# Single replacements in a nanobody against a bacterial beta-helix domain

The target is a MannoseP isomerase/GMP-like beta-helix domain-containing protein from an Atribacteria bacterium, possibly one domain of it. The binder covers a surface with a greasy centre. Trp22 and Met25 from one helix and Leu87, Ile90 and Ile91 from another lie close to strand residues Val53, Val70, Ile75 and Leu77. Around this centre are more polar features: Ser72, Gln39 and an acidic edge formed by Asp55 and Glu56.

The binder is a nanobody, a single antibody domain that meets its target mainly through three loops, CDR1, CDR2 and CDR3. Its residues are numbered sequentially along the chain, not by an antibody scheme. All structures here are modelled, and each verdict on binding is a prediction that rests on a computed score for the interface, not a measurement.

Target sequence: MEKVSNRLVVKGDFSWDDIGSWTSMERIFPQDKDGNVVQGGHEGVDTKKCVIVNDEGLIVTIGLSDLVIVSSGDIKLIYPKKREGDLKKIIKSIANNEKYKKYL

Starting binder sequence: QVQLAETGGGLVQPGGARTLSCAASESRSNILKQGWYRQAPGKPRELVAEILGGGRINYGDSLKGRFTISRDNAANTVNLQMNNLAPEDTALYYCNAFIFAALLPETYWGQGTQVTVSS

Computed backbone of the complex, before any changes:
Amino acid sequence: MEKVSNRLVVKGDFSWDDIGSWTSMERIFPQDKDGNVVQGGHEGVDTKKCVIVNDEGLIVTIGLSDLVIVSSGDIKLIYPKKREGDLKKIIKSIANNEKYKKYL
Amino acid sequence: QVQLAETGGGLVQPGGARTLSCAASESRSNILKQGWYRQAPGKPRELVAEILGGGRINYGDSLKGRFTISRDNAANTVNLQMNNLAPEDTALYYCNAFIFAALLPETYWGQGTQVTVSS
Repeated sequence: MEKVSNRLVVKGDFSWDDIGSWTSMERIFPQDKDGNVVQGGHEGVDTKKCVIVNDEGLIVTIGLSDLVIVSSGDIKLIYPKKREGDLKKIIKSIANNEKYKKYL
Repeated sequence: QVQLAETGGGLVQPGGARTLSCAASESRSNILKQGWYRQAPGKPRELVAEILGGGRINYGDSLKGRFTISRDNAANTVNLQMNNLAPEDTALYYCNAFIFAALLPETYWGQGTQVTVSS
């Protein structure tokens, strides 16, 4: 009982108002034994140091590491954590695509 | 931008019940999750209950099925029904929303509403 509730509790004086990037979640939320931060449904084999955020259903990962994986409705966002600086680039690209700008 | 306002806190006797309500100032799409957290003095903030965008519900384990979370999309509220309250449930209860906005995370917290359980 204590173990599960402790996995969901934010430690220290860290403010949730500071979530401005997906990788910042590694500093805000507890990491599991493989260094993953998981919100929502996930099952993995050899999955390490990932940030996984899933609003519905199940994300399954095998042999992946150092990724951000976010599933929200019709949108799937996947990238290496070290490439987070490139989010502005892809957001700009999508904004200039009449077919996909509705997803922003 | 989004403002969350909690209501329903107050003083309650042991064994009593209380419903907390969280009203959002506007409707948002692509909500990753919404929920309730609580913090007693000197303790870390802990999850009470959450609803994921797809409707899956998670509860904090120490609640023994005494709490029920629900979402009323027409009223734009997230409600927490608390039953069989005990002194250990005394805490400041915070509403939270976690939103996926233009490929980026956004988080919002209410100011909190105090629930005090005493005889």

Each round tests one replacement on the best design so far.

## 1. Leu103Val

Leu103 sits in CDR3. Its backbone hydrogen-bonds to target Trp22, and its side chain rests against target Ile91. The replacement keeps a nonpolar side chain but shortens it.

The valine design scores far below the starting design, which stays the best so far. Val103 keeps both contacts, but the pose shifts, and binder Asn30 loses its hydrogen bond to target Ser72. The smaller side chain probably fills the greasy site less well, though the contacts alone do not explain so large a drop.

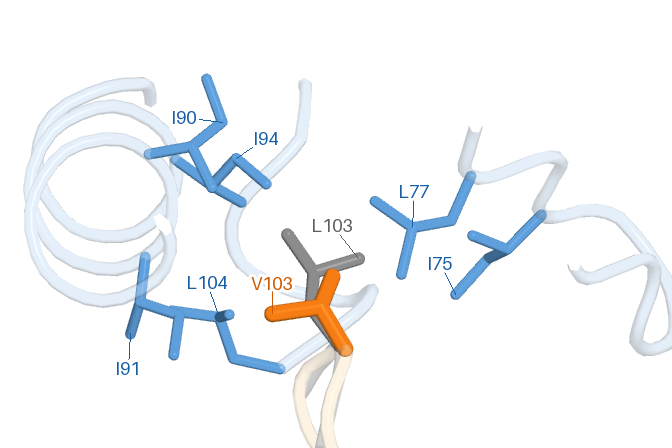
Leu103Val with target residues Ile75, Leu77, Ile90, Ile91, Ile94 and Leu104; the old side chain is gray, the new one orange and the target's residues blue. Here and below, any dashes link polar atoms that lie close in one sampled model; a bond that most other predictions lack is treated as absent in the text.

## 2. Asn30Ile

Asn30, in CDR1, hydrogen-bonds to target Ser72. Isoleucine is nonpolar and cannot make that bond through its side chain.

This replacement is predicted to be harmful, so the starting design is kept. Ile30 touches target Val53, Asp55 and Ser72, while the shifted pose loses the hydrogen bonds from Lys33 to Gln39 and from Gly54 to Asp55. A likely reason is that a greasy side chain is a poor match for the polar serine and aspartate.

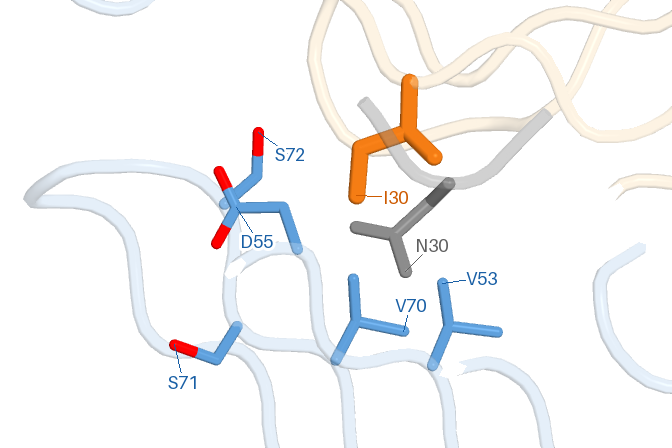
Asn30Ile, with the old binder laid onto the new pose, and target residues Val53, Asp55, Val70, Ser71 and Ser72.

## 3. Lys33Asn

Lys33, also in CDR1, hydrogen-bonds to target Gln39. Asparagine is shorter and uncharged, but still polar.

Predicted affinity decreases, and the starting design remains the best so far. Asn33 still bonds to Gln39, and Phe98 gains contact with target Trp22, yet the pose moves and the Asn30 bond to Ser72 disappears. The loss of length and charge may matter, since keeping the hydrogen bond is evidently not enough.

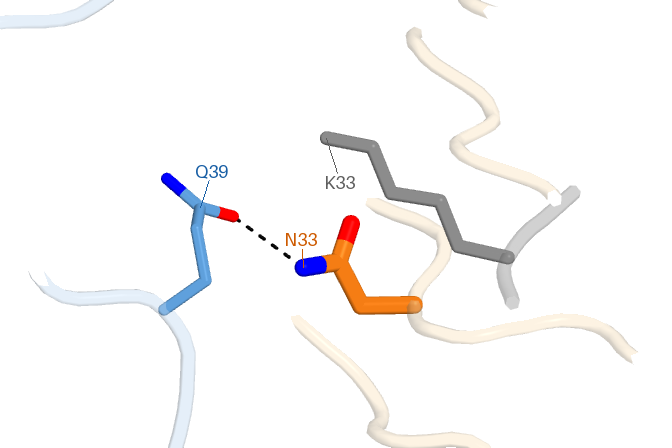
Lys33Asn beside target residue Gln39.

## 4. Leu32Tyr

Leu32 lies at the centre of the CDR1 contact, against target Trp22, Val53 and Ser72. Tyrosine is larger and aromatic, and adds a hydroxyl group.

The new design underperforms the starting one in silico and is not carried forward. Tyr32 stays against Trp22 and Val53 but leaves Ser72. Nearby, Asn30 loses its hydrogen bond to Ser72, and Phe98 trades target Met25 for Phe29. The bulkier side chain probably crowds its neighbours.

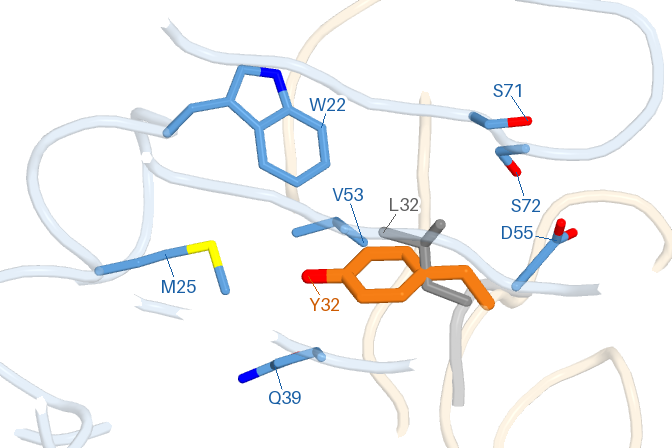
Leu32Tyr with target residues Trp22, Met25, Gln39, Val53, Asp55, Ser71 and Ser72.

## 5. Thr107Ile

Thr107 is near the end of CDR3. Its side chain hydrogen-bonds to the backbone of target Trp16 and also touches Ile19. Isoleucine gives up the hydroxyl group for a larger, fully nonpolar side chain.

Here the modelled interaction gets stronger, and Ile107 is carried forward in the new best design so far. Ile107 now meets target Met25 and Ile28, and Phe98 gains contacts with Trp22, Phe29 and Val53. The nonpolar side chain plausibly suits these nonpolar neighbours better than threonine did.

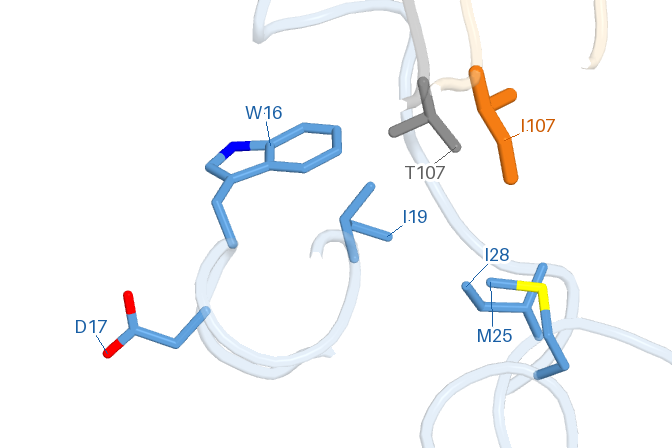
Thr107Ile with target residues Trp16, Asp17, Ile19, Met25 and Ile28.

## 6. Phe100Val

Phe100 reaches from CDR3 to target Trp22, Val70, Ser72, Ile75 and Leu77, a broad set of contacts for one side chain. Valine is also nonpolar, but much smaller and not aromatic.

Valine scores below the best design so far, which is unchanged. Val100 holds on to Trp22 and Ser72 only. Leu103 picks up Ile75, but Phe98 loses Val53 and Asn30 loses its bond to Ser72. The likely cause is size: valine cannot cover the area that phenylalanine does.

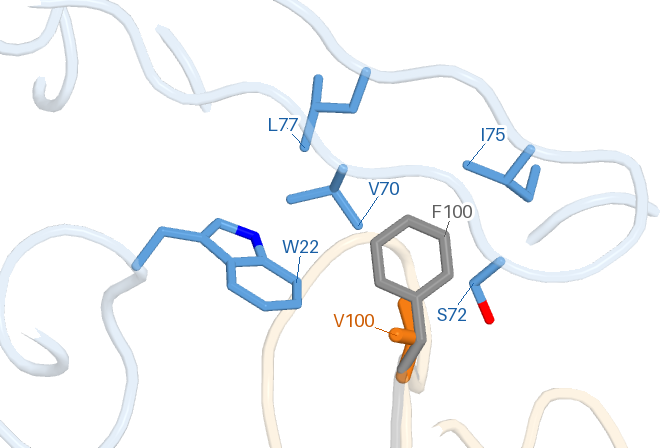
Phe100Val with target residues Trp22, Val70, Ser72, Ile75 and Leu77.

## 7. Leu104Lys

Leu104 follows in CDR3 and rests against target Leu87 and Ile91. Lysine puts a positive charge at the end of a long, flexible chain.

The replacement is predicted to be harmless: it scores about level with the best design so far, which stays in place. Lys104 keeps Ile91 and gives up Leu87. The carbon part of lysine can probably still cover a nonpolar neighbour, which would soften the cost of the charge.

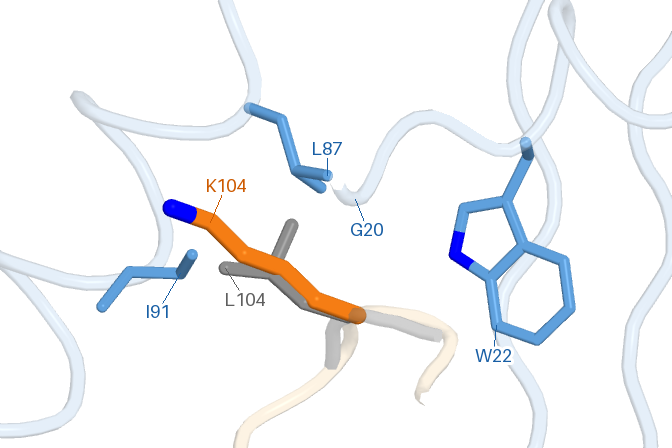
Leu104Lys with target residues Gly20, Trp22, Leu87 and Ile91.

## 8. Lys33Arg

Lys33 returns, again with its hydrogen bond to target Gln39. Arginine keeps the positive charge but is bulkier.

The modelled interaction gets weaker, and Lys33 stays. Arg33 bonds to Gln39 as lysine did, but the pose shifts. Asn30 loses Ser72, Phe98 loses Phe29 and Pro105 loses Met25. Charge and hydrogen bonding are both preserved, so the larger head group may be what fits poorly.

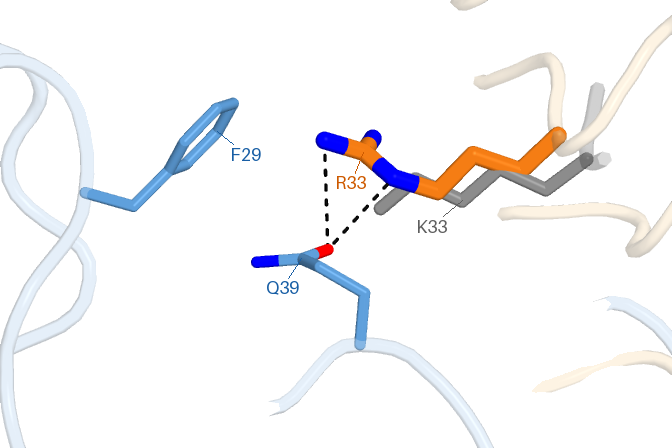
Lys33Arg with target residues Phe29 and Gln39.

## 9. Gly54Phe

Gly54, in CDR2, pairs with target Asp55 through a hydrogen bond between the two backbones. Phenylalanine brings a large aromatic side chain to a position that had none.

Phenylalanine scores far below the best design so far and is dropped. Phe54 lies against Asp55 and Glu56, but the backbone bond is gone and the pose shifts, costing contacts made by Asn30, Leu32 and Phe98. A bulky nonpolar ring probably has little to gain beside two acidic residues.

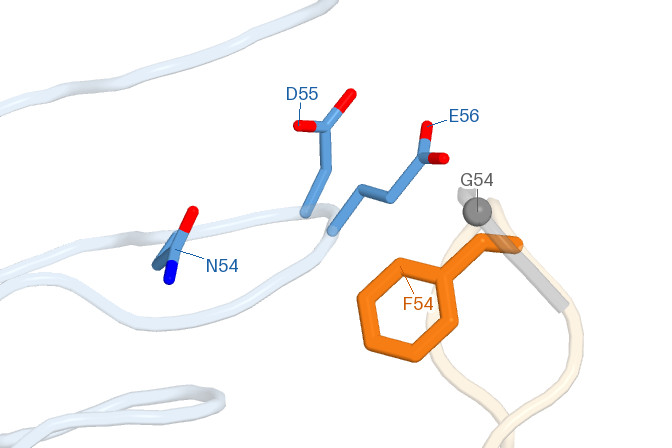
Gly54Phe with target residues Asn54, Asp55 and Glu56.

## 10. Phe98Gly

Phe98, in CDR3, touches target Trp22, Met25, Phe29 and Val53. Glycine removes the side chain altogether.

Predicted affinity decreases sharply, and Phe98 is retained. Gly98 makes no steady contact with the target. The pose moves, and the hydrogen bonds from Asn30 to Ser72 and from Lys33 to Gln39 are lost. Removing an aromatic side chain from a greasy, partly aromatic site is the likely cause.

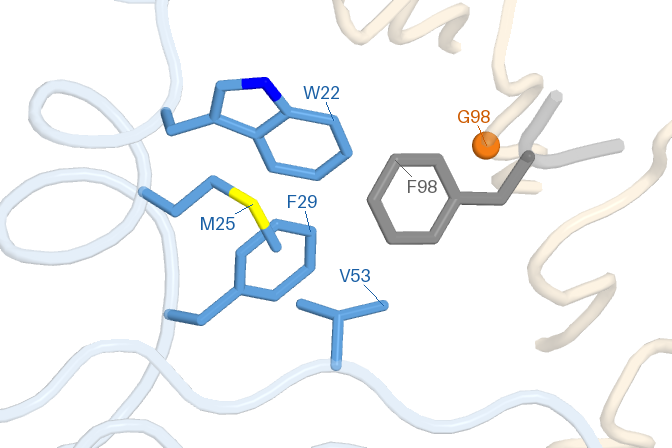
Phe98Gly with target residues Trp22, Met25, Phe29 and Val53.

## 11. Lys33Ala

Lys33 is tested once more, with the same hydrogen bond to target Gln39. Alanine leaves only a small, nonpolar stub.

Alanine is predicted to be harmful, and the best design so far does not change. Ala33 has no steady contact with the target, and the same contacts of Asn30, Phe98 and Pro105 vanish as with arginine. Here the loss of the polar, charged group offers a simple explanation.

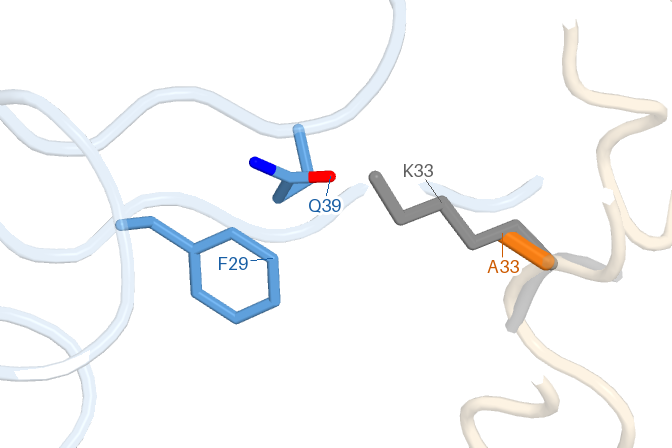
Lys33Ala with target residues Phe29 and Gln39.

## 12. Arg56Pro

Arg56, in CDR2, only grazes target Gly41. Proline is compact, rigid and uncharged.

The proline design underperforms in silico, so Arg56 stays. Pro56 rests against Glu56 of the target, while Asn30 loses its bond to Ser72. Arginine's positive charge probably suits this acidic edge better, even without a close contact.

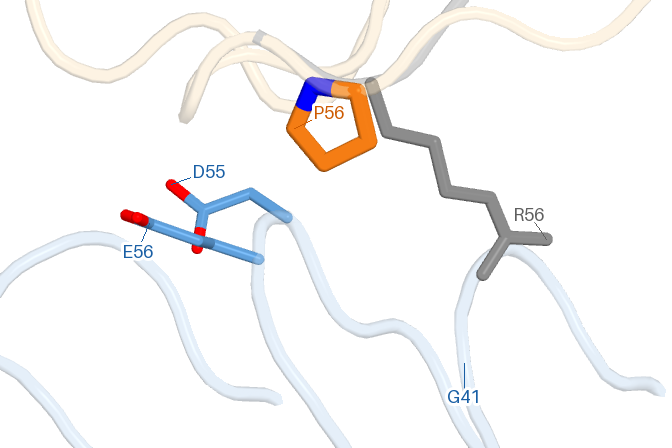
Arg56Pro with target residues Gly41, Asp55 and Glu56.

## 13. Leu32Tyr, now alongside Ile107

The replacement from round 4 is repeated on the best design so far, which now carries Ile107. Leu32 again touches target Trp22, Val53 and Ser72.

The result falls far below the best design so far, which is kept. Tyr32 hydrogen-bonds to the backbones of target Gln39 and Asn54 and touches Gln39, Val53 and Asp55, but it leaves Trp22 and Ser72. The shifted pose also loses the backbone bond between Gly54 and Asp55. As before, the larger side chain probably disturbs its surroundings, and its new hydrogen bonds do not make up for that.

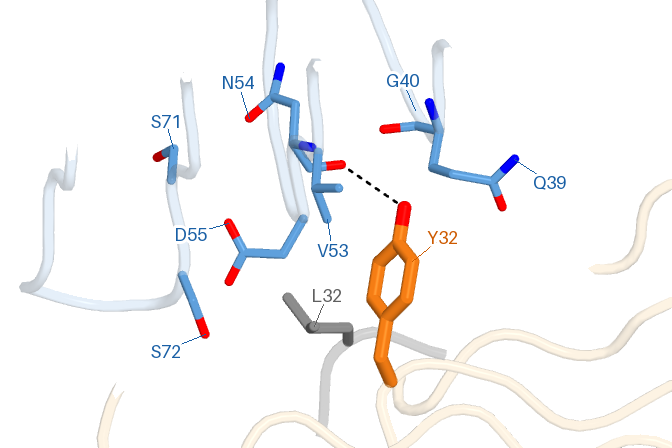
Leu32Tyr with target residues Gln39, Gly40, Val53, Asn54, Asp55, Ser71 and Ser72.

## 14. Leu52Phe

Leu52, in CDR2, has only marginal contact with target Gly40, Asn54 and Asp55. Phenylalanine is larger and aromatic.

Phenylalanine outperforms leucine in silico, and the design with Phe52 and Ile107 becomes the best so far. Phe52 settles against Gln39, Gly40 and Asp55, and Arg56 gains contact with Gly40. The added size probably lets the side chain cover a surface that leucine hardly reached.

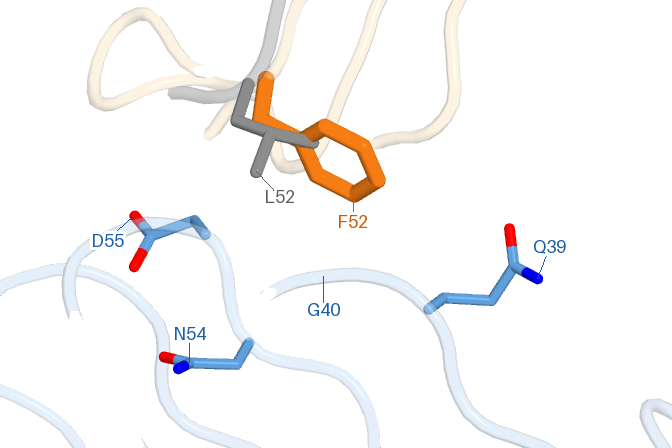
Leu52Phe with target residues Gln39, Gly40, Asn54 and Asp55.

## 15. Gly53Lys

Gly53, next to Phe52, comes only loosely near target Asp55. Lysine adds a long, positively charged side chain.

Predicted affinity is about the same, so the best design so far is left as it is. Lys53 does reach Asp55, but Lys33 loses Phe29, and Phe98 loses both Trp22 and Phe29. Attraction between opposite charges may be offset by these losses.

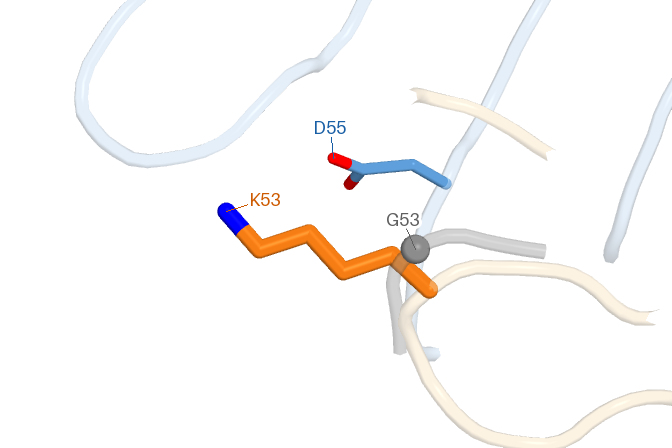
Gly53Lys beside target residue Asp55.

## 16. Pro105Ile

Pro105, in CDR3, touches target Gly20, Ser21, Trp22 and Met25. Isoleucine is nonpolar too, but more flexible.

This replacement scores below the best design so far and is set aside. Ile105 gains a backbone-to-backbone hydrogen bond with Gly20 and keeps every neighbour except Ser21. The pose shifts, however, and Lys33 loses Phe29 while Phe98 loses Trp22. The local contacts do not explain the decline.

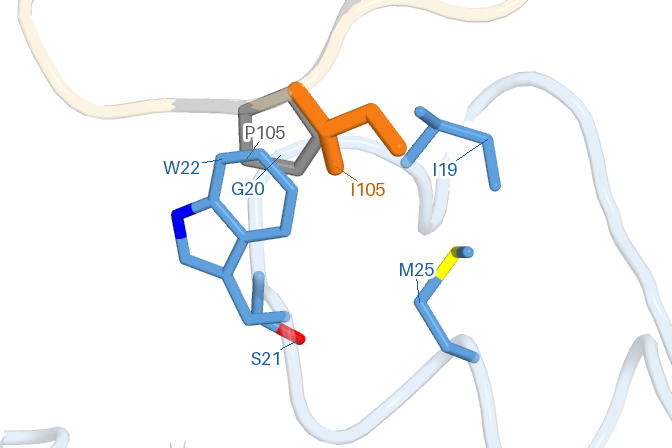
Pro105Ile with target residues Ile19, Gly20, Ser21, Trp22 and Met25.

## 17. Gly54His

Gly54 again shares its backbone hydrogen bond with target Asp55. Histidine is smaller than phenylalanine and polar.

Histidine is predicted to be strongly harmful, and Gly54 remains. The His54 side chain hydrogen-bonds to the backbone of Asp55 and touches Asp55 and Glu56, but the original backbone pairing is lost. Leu32 also leaves Trp22 and Ser72. Since a polar side chain fares as badly as a greasy one, the likely problem is having a sizeable side chain here at all.

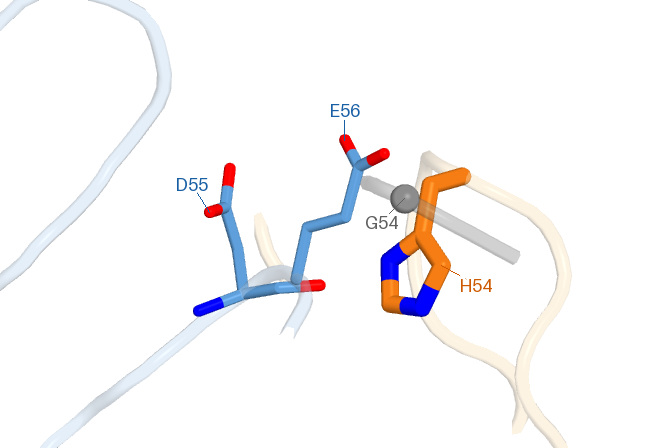
Gly54His with target residues Asp55 and Glu56.

## The best design overall

The best design carries two replacements, Thr107Ile and Leu52Phe, and is predicted to bind far better than the starting design.

Final binder sequence: QVQLAETGGGLVQPGGARTLSCAASESRSNILKQGWYRQAPGKPRELVAEIFGGGRINYGDSLKGRFTISRDNAANTVNLQMNNLAPEDTALYYCNAFIFAALLPEIYWGQGTQVTVSS

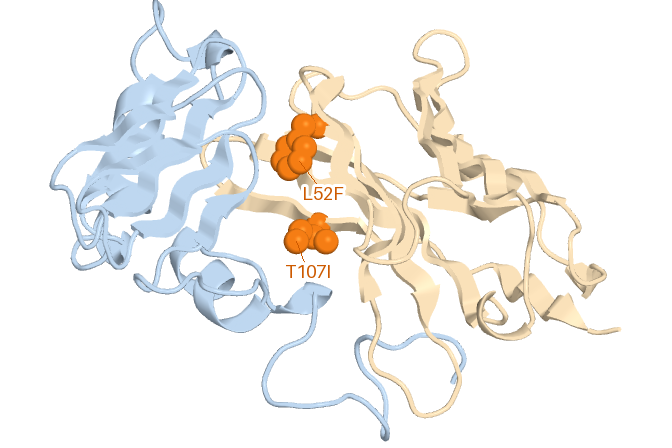
The whole final complex, with the target pale blue, the binder pale orange and the side chains that differ from the start shown as orange spheres.

## What this target wants from a binder

The predictions favor a large aromatic side chain at binder positions 98 and 100, where phenylalanine covers the greasy surface around Trp22; glycine and valine, respectively, give ground. Leucine is favored at 103 and at 32, where tyrosine fails on two backgrounds. Position 104 is more forgiving and accepts lysine at little predicted cost. Proline is preferred to isoleucine at 105, for reasons that remain unclear.

Near the polar edge, the predictions favor lysine at 33, since asparagine, arginine and alanine all score lower. Phenylalanine at 52 adds useful cover over Gln39, Gly40 and Asp55. Position 54 should stay glycine, keeping its backbone bond to Asp55 and avoiding a bulky side chain. Arginine is preferred to proline at 56, while lysine at 53 brings no clear gain.

Two points deserve caution. Isoleucine at 107 is favored over threonine, but it is not among the main contacts of the final model, so its benefit may be partly indirect. Asparagine at 30 outscores isoleucine, yet its bond to Ser72 is also absent from that model, so the value of the bond itself is uncertain.